Fitting a nanobody to a glycoside hydrolase family 95-like protein

The surface our nanobody covers is a patch of strands and loops on a glycoside hydrolase family 95-like protein from Bacteroidota. Here a tyrosine, a histidine and several aliphatic side chains lie among charges of both signs.

Here is the target: MLLQSNGKDAVIRFLPALPSAEQWSKGKVTGMRARNGFTVDFEWDRGTLKKAQLKAGIDGICQLVLPLGMIILDENGKHLEIQYINNGVVKFNTFKGKLYQLVSRV

And here is the starting nanobody: QVQLVESGGGLVQAGGSLRLSCAASRSSLSNYLIGWYRQAPGKQRELVADIYSSGSAPYADSVKGRFTIARDNAKNTAYLQMNSLKPEDTAVYYCNALLQDDVDDVLWGQGTQVTVSS

This is the structural model for those sequences.
Amino acid sequence: MLLQSNGKDAVIRFLPALPSAEQWSKGKVTGMRARNGFTVDFEWDRGTLKKAQLKAGIDGICQLVLPLGMIILDENGKHLEIQYINNGVVKFNTFKGKLYQLVSRV
Amino acid sequence: QVQLVESGGGLVQAGGSLRLSCAASRSSLSNYLIGWYRQAPGKQRELVADIYSSGSAPYADSVKGRFTIARDNAKNTAYLQMNSLKPEDTAVYYCNALLQDDVDDVLWGQGTQVTVSS
């Protein structure tokens, strides 16, 4: 399982069960669907998330586990002010048709 | 060019406390993401804590409950309060600020040494 969003509050979780074998140590997926109308592309290397893009299919709220040291950018490349809830979960407003990028902060 | 200047490092016994300061020259840091990183000898640099302009502040698990990041926009300064220090907290600590309008324009300080003796 590379992407999970079927838990409480539809929290998006990246790489919840990534195999530890070396052929799975890096990869890229596109067009994955998450609950609440998100389409998700992401990449990982050395077993950790490197970047992701979310496209919102509806107006609403996105909740996801944001690894420490990553930030969320809007379509203009500006970092989004987000609210940490608990256990690494963040939430932010999303708007239909807009793109959001998860990137390393440095 | 804007510079970040760290201060407050030093030598401290295990169980002790230090407060690091990060001051910006010539630019307001309000509405910017400010963070503290550390690098121990022979190790990769790691993020210790961030603070958003909203006050939301995630921490590394290794420091959660012991360290507190804060900002004082009136003084254009961010702080890292480090309590219950352990020898494994020994590192050079760096302040970092990410500008809202240009995520490639990242400011770094020169670092301040923290040494925790047993």

Every structure and binding effect we discuss is a model prediction, not an experimental finding. Residues are numbered sequentially along each chain, without an antibody numbering scheme.

At the outset, the binder's CDR1 and CDR2 meet target Arg105, CDR2 also covers target Glu81, Ile82 and Tyr84, and CDR3 reaches target Ile71, Leu73, Lys78 and His79. We compare each variant with the parent sequence, meaning the best design so far.

(1) If Leu33Arg + Leu98Val + Gln100His goes ahead, the parent sequence is predicted to be much the better binder. In the parent, CDR1's Leu33 rests against target Arg105, while CDR3's Leu98 and Gln100 lean on target His79. The variant cannot be placed reliably, so we can only infer that an arginine facing another arginine may be repelled.

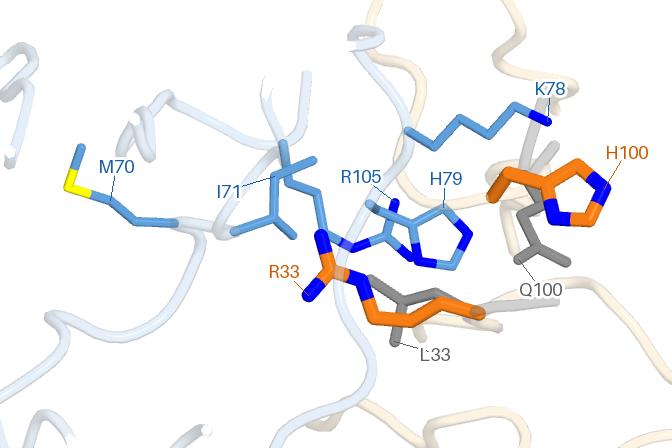
Leu33Arg and Gln100His are laid onto the parent's pose, with old side chains gray, new ones orange and target residues, including His79 and Arg105, blue. Throughout, dashed lines are the polar contacts of just the one model drawn; the text follows the consensus of the predictions, so the two can differ.

(2) Grafting Leu33Trp + Ile34Tyr + Pro58Met + Gln100Tyr onto the parent sequence greatly loosens its predicted grip. Bulky aromatics replace residues beside target Arg105 and His79, and methionine replaces the CDR2 proline lying against target Leu68 and Tyr84. Crowding is plausible, but we have no dependable pose to show it.

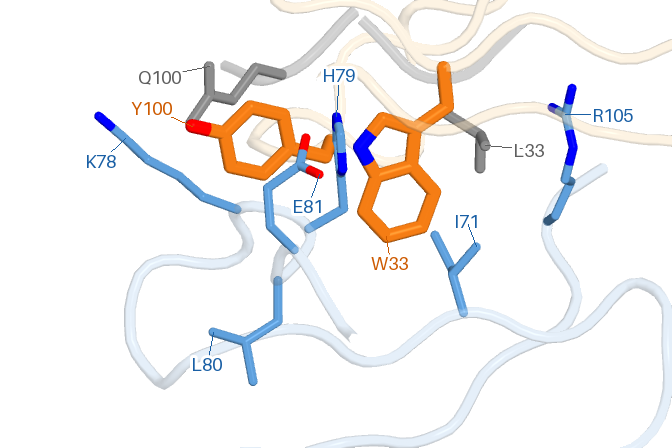
Gln100Tyr and Leu33Trp are overlaid on the parent's pose near target His79, Glu81 and Arg105.

(3) The Leu33Met + Ile34Leu + Ser53Lys + Ser56Thr variant's computed affinity sinks below the parent's. Binder residue 33 leaves target Arg105 for Ile71 and His79. In CDR2, the serines' hydrogen bonds to target Glu81 and the Tyr84 backbone disappear, although threonine still touches Tyr84. Binder Asp101 also loses its salt bridge to target Lys78. The new packing apparently cannot repay these polar losses.

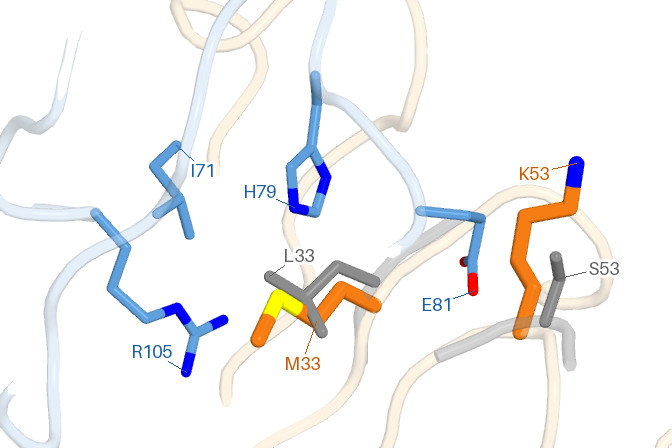
Leu33Met and Ser53Lys appear with target Ile71, His79, Glu81 and Arg105.

(4) In this binder, Asp50Gln + Tyr52Lys + Ser53Lys + Ser56Glu sharply reduces predicted binding. All of these lie in CDR2, where the parent's Asp50 pairs with the charge of target Arg105 and its Tyr52 spreads across target Glu81, Ile82 and Tyr84. No convincing pose emerges, perhaps because both the complementary charge and the broad ring are gone.

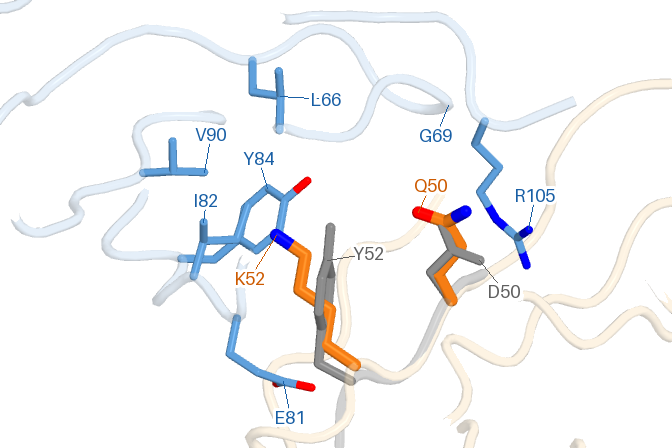
Tyr52Lys and Asp50Gln are set onto the parent's pose beside target Glu81, Ile82, Tyr84 and Arg105.

(5) Once we consider Leu33Ala + Tyr52Lys + Tyr59Leu, binding is expected to fall far below the parent's. Binder Tyr59 only grazes target Leu68, so the other mutations are likelier suspects. Alanine has less reach toward target Arg105, and flexible lysine is a poor substitute for a flat ring. The variant's placement remains uncertain.

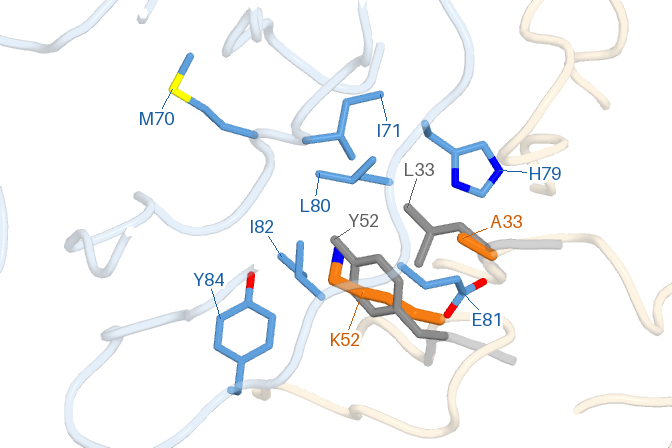
Tyr52Lys and Leu33Ala are overlaid on the parent's pose with target His79, Glu81, Ile82 and Tyr84.

(6) If Pro58Ala + Val103Ser goes ahead, we predict the parent sequence will be outperformed. Binder Ala58 keeps target Tyr84 and releases Leu68. In CDR3, Ser103 trades hydrophobic contact with target Ile71 and Leu73 for a hydrogen bond to the Gly77 backbone. Binder Asp50 shifts its packing from target Arg105 to Tyr84, which it also hydrogen bonds, and binder Leu33's backbone bonds to Arg105. Alanine may let CDR2 settle more snugly, though either mutation could be responsible. We carry both forward.

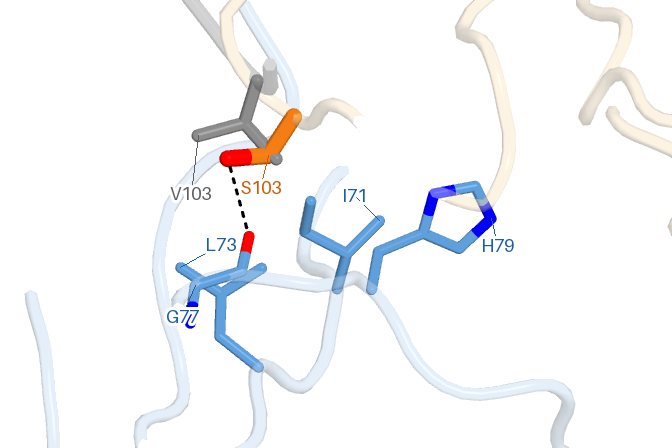
Val103Ser appears with target Ile71, Leu73, Gly77 and His79.

(7) Grafting Tyr52Val + Tyr59Leu + Ser103Asp onto this parent severely weakens its modelled grip. Valine probably cannot span the target surface that binder Tyr52 covers, and aspartate lacks the hydroxyl with which binder Ser103 engages target Gly77. Without a trustworthy pose, we cannot inspect either possibility.

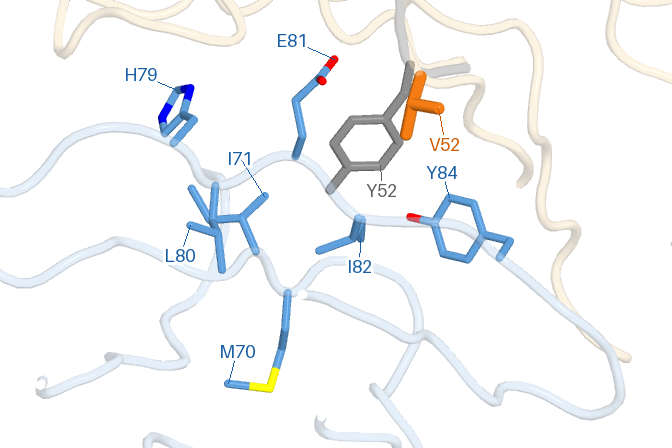
Tyr52Val is shown among target His79, Glu81, Ile82 and Tyr84.

(8) The Ala57Thr + Gln100Arg + Asp104Asn + Asp105Asn variant's predicted affinity drops below the parent's. Binder Arg100 keeps the backbone pairing with target His79 and forms a salt bridge to Glu81, but gives up another hydrogen bond to His79. Binder residue 57 still only brushes target Tyr84, and binder residues 104 and 105 make no lasting contact before or after. The contacts do not clearly explain the decline.

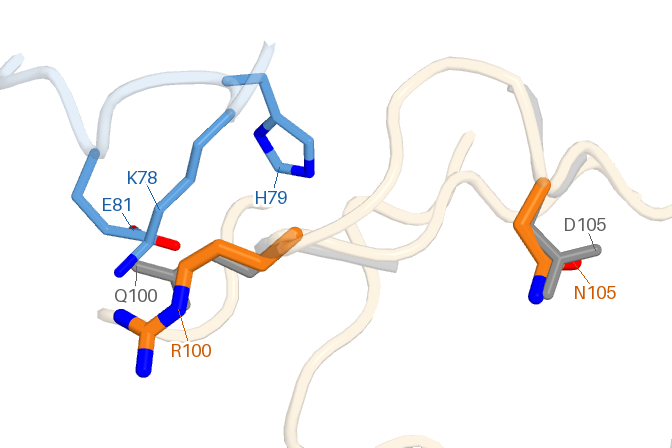
Gln100Arg and Asp105Asn are drawn with target Lys78, His79 and Glu81.

(9) In this binder, Leu33Ser + Ser54Gln + Ala58Val greatly reduces computed binding and leaves the pose unresolved. Serine removes the hydrophobic side chain lying along target Arg105, while branched valine may fit less easily against target Tyr84. The parent's Ser54 hardly reaches target Glu81, so little direct contact is at stake there.

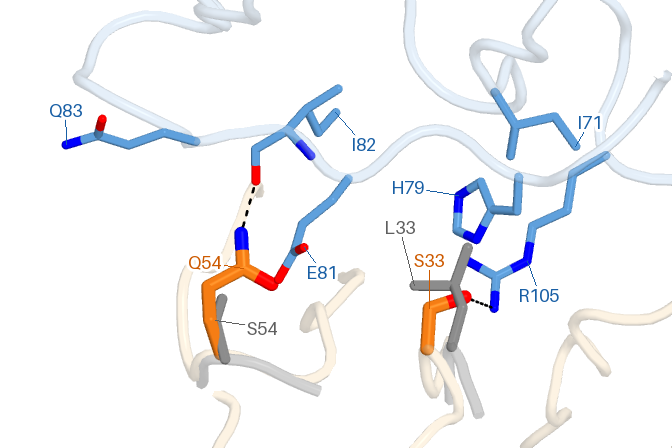
Leu33Ser and Ser54Gln appear with target His79, Glu81, Gln83 and Arg105.

(10) With Ser56Asn + Ala57Thr + Leu99Asp + Gln100Glu, binding is expected to decrease steeply relative to the parent. The parent's residues 99 and 100 hold target His79 through their backbones, and its Ser56 bonds to the backbone of target Tyr84. We get no reliable new pose, but added acids near target Glu81 could well be repelled.

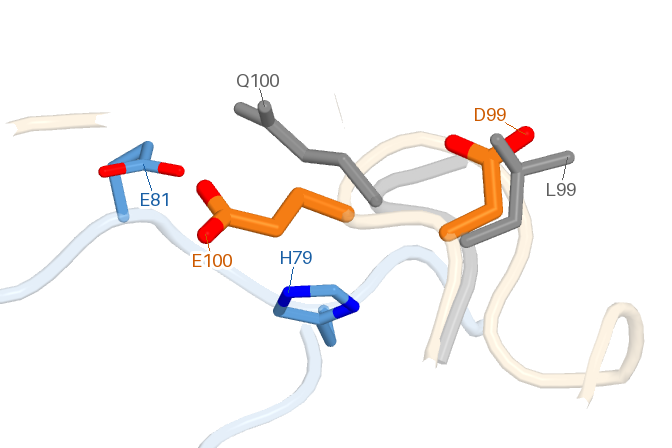
Gln100Glu and Leu99Asp are laid onto the parent's pose beside target His79 and Glu81.

(11) If Ile34Val + Tyr59Ser + Leu99Ser + Gln100Arg goes ahead, the parent is expected to be overtaken. Binder residues 34 and 59 stay marginal, while Ser99 and Arg100 retain backbone hydrogen bonds to target His79. The gains lie elsewhere: binder Tyr52 now reaches His79, and binder Ser54 bonds to target Glu81 through backbone and side chain. This suggests an indirect adjustment. Since Gln100Arg also appears in variant 8, we cannot credit it alone. All four mutations join the parent sequence.

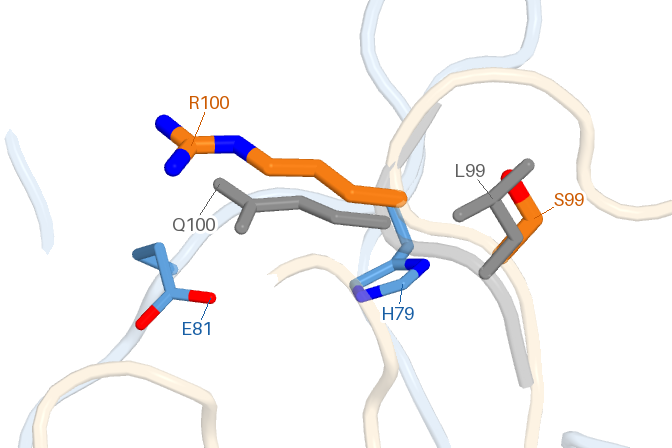
Gln100Arg and Leu99Ser are shown with target His79 and Glu81.

(12) Grafting Leu98Arg + Arg100Leu + Val106Pro onto the parent's CDR3 loosens its predicted grip. Binder Arg98 bonds to the backbone of target Arg105, but brings like charges together and abandons target Ile71. Binder Leu100 touches target His79 without the backbone pairing, Pro106 makes no lasting contact, and Ser103 lets go of target Gly77. Repulsion and a distorted loop may both contribute.

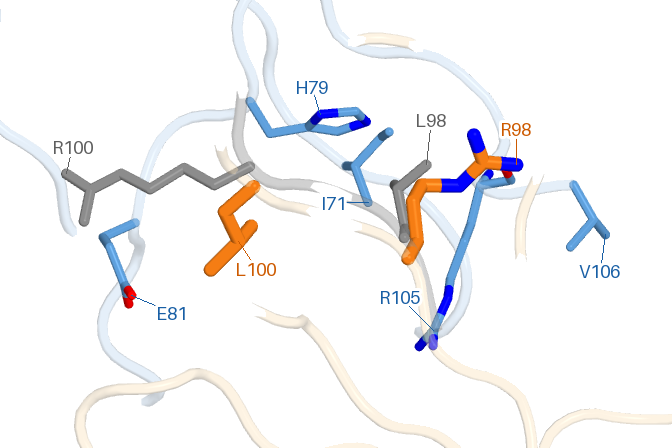
Leu98Arg and Arg100Leu appear with target Ile71, His79, Glu81 and Arg105.

(13) The Ala58Pro + Ser59Asn + Ser99Asn + Arg100Lys variant's modelled affinity sinks far below the parent's. The mutated CDR3 residues keep their hold on target His79, and proline recovers target Leu68. However, binder Asp50 loses target Tyr84, and binder Tyr52 loses His79. The Asp50 change reverses what we see in variant 6, suggesting that proline hinders the seating of CDR2.

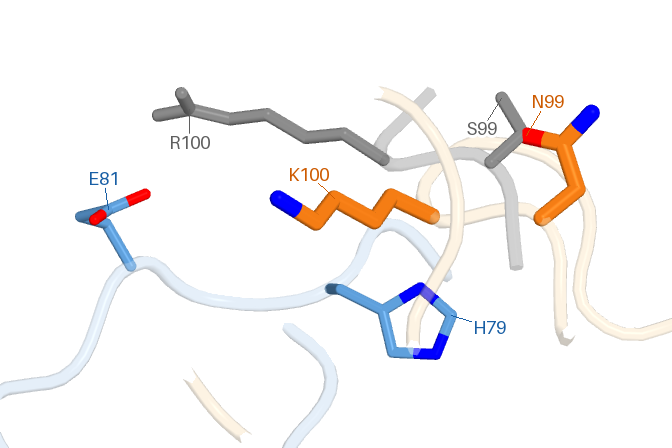
Arg100Lys and Ser99Asn are drawn beside target His79 and Glu81.

(14) In this binder, Gly35Glu + Tyr52Ala + Ala57Val + Ala58Val strongly reduces predicted binding. The nanobody adopts a different pose, with CDR1's Glu35 forming a salt bridge to target Lys50. Binder Ala52 leaves the patch its ring covered, and binder residue 58 moves from target Tyr84 to Leu68 and Arg105. A new charge pair seems poor compensation for that lost fit.

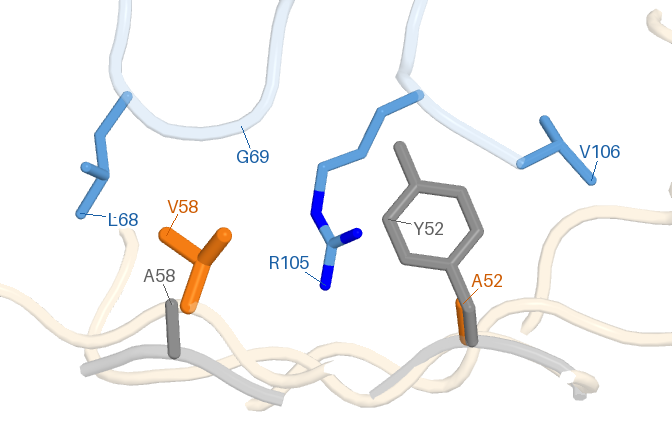
Tyr52Ala and Ala58Val appear near target Leu68, Arg105 and Val106, with the parent laid onto the new pose.

(15) Once we consider Asn31Thr + Ala57Arg + Asn96Gly, binding is expected to increase over the parent's. Binder Thr31 makes no lasting contact, Arg57 merely skims target Tyr84, and Gly96 forfeits a hydrogen bond to target Arg105, as do binder Leu33 and Tyr37. Meanwhile, binder Asp50 nestles against Arg105 again, binder Arg100 forms a salt bridge to target Glu81, and binder Ser53 bonds to that glutamate through backbone instead of side chain. Perhaps glycine frees CDR3 to adjust, but no variant isolates it. We keep all three.

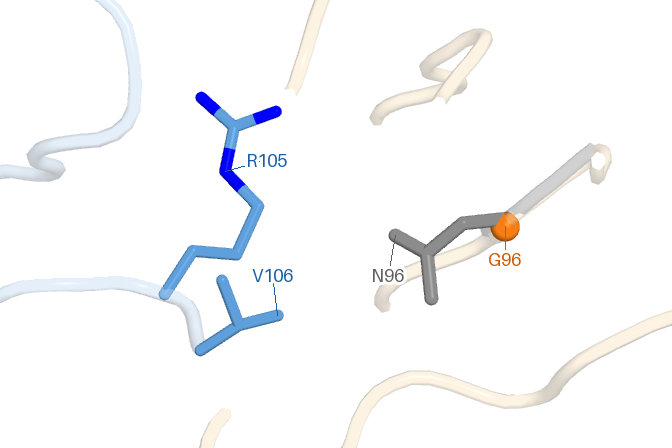
Asn96Gly is shown with target Arg105 and Val106.

(16) If Ala58Pro + Arg100Gln goes ahead, the parent is predicted to remain by far the better binder. Binder residue 58 shifts from target Tyr84 to Asn87 and Gly88, and binder Gln100 exchanges the salt bridge to target Glu81 for bonds to His79. CDR2 gains hydrogen bonds elsewhere, yet its Asp50 again loses Tyr84, and binder Leu33 leaves target Arg105. Proline again looks disruptive, though the missing charge may matter too.

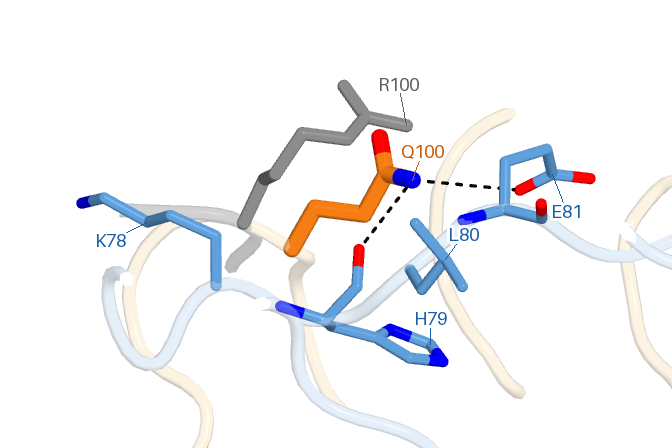
Arg100Gln appears with target Lys78, His79, Leu80 and Glu81.

Our best design is therefore variant 15, predicted to bind far better than the start. It carries Asn31Thr + Ile34Val + Ala57Arg + Pro58Ala + Tyr59Ser + Asn96Gly + Leu99Ser + Gln100Arg + Val103Ser.

Here is its sequence: QVQLVESGGGLVQAGGSLRLSCAASRSSLSTYLVGWYRQAPGKQRELVADIYSSGSRASADSVKGRFTIARDNAKNTAYLQMNSLKPEDTAVYYCGALSRDDSDDVLWGQGTQVTVSS

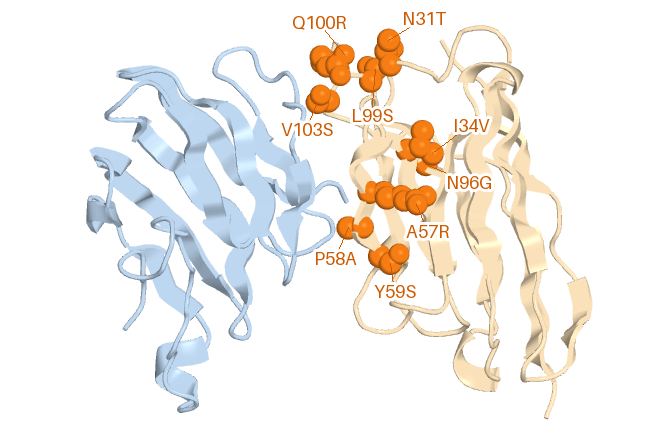
The whole final complex shows the target in pale blue, the binder in pale orange and side chains that differ from the start as orange spheres.

So what does this target want? Because the mutations come in groups, our reading of each position is an inference. The predictions favor leucine at binder position 33 against target His79 and Arg105, aspartate at 50 linking target Arg105 and Tyr84, and tyrosine at 52 covering target His79, Glu81, Ile82 and Tyr84. Alanine suits binder position 58, while serines at 53, 54 and 56 supply hydrogen bonds to target Glu81 and Tyr84.

In CDR3, they favor serines at 99 and 103 bonding to target His79, with complementary charges between them: Arg100 for target Glu81 and Asp101 for target Lys78. The framework's Tyr37, Leu47 and Trp108 add hydrophobic cover over target Leu68 and Val106.

The predictions disfavor replacing binder Leu33, removing the ring at 52, or putting proline or a bulkier side chain at 58. They also argue against bringing positive charge toward target Arg105, or negative charge toward target Glu81.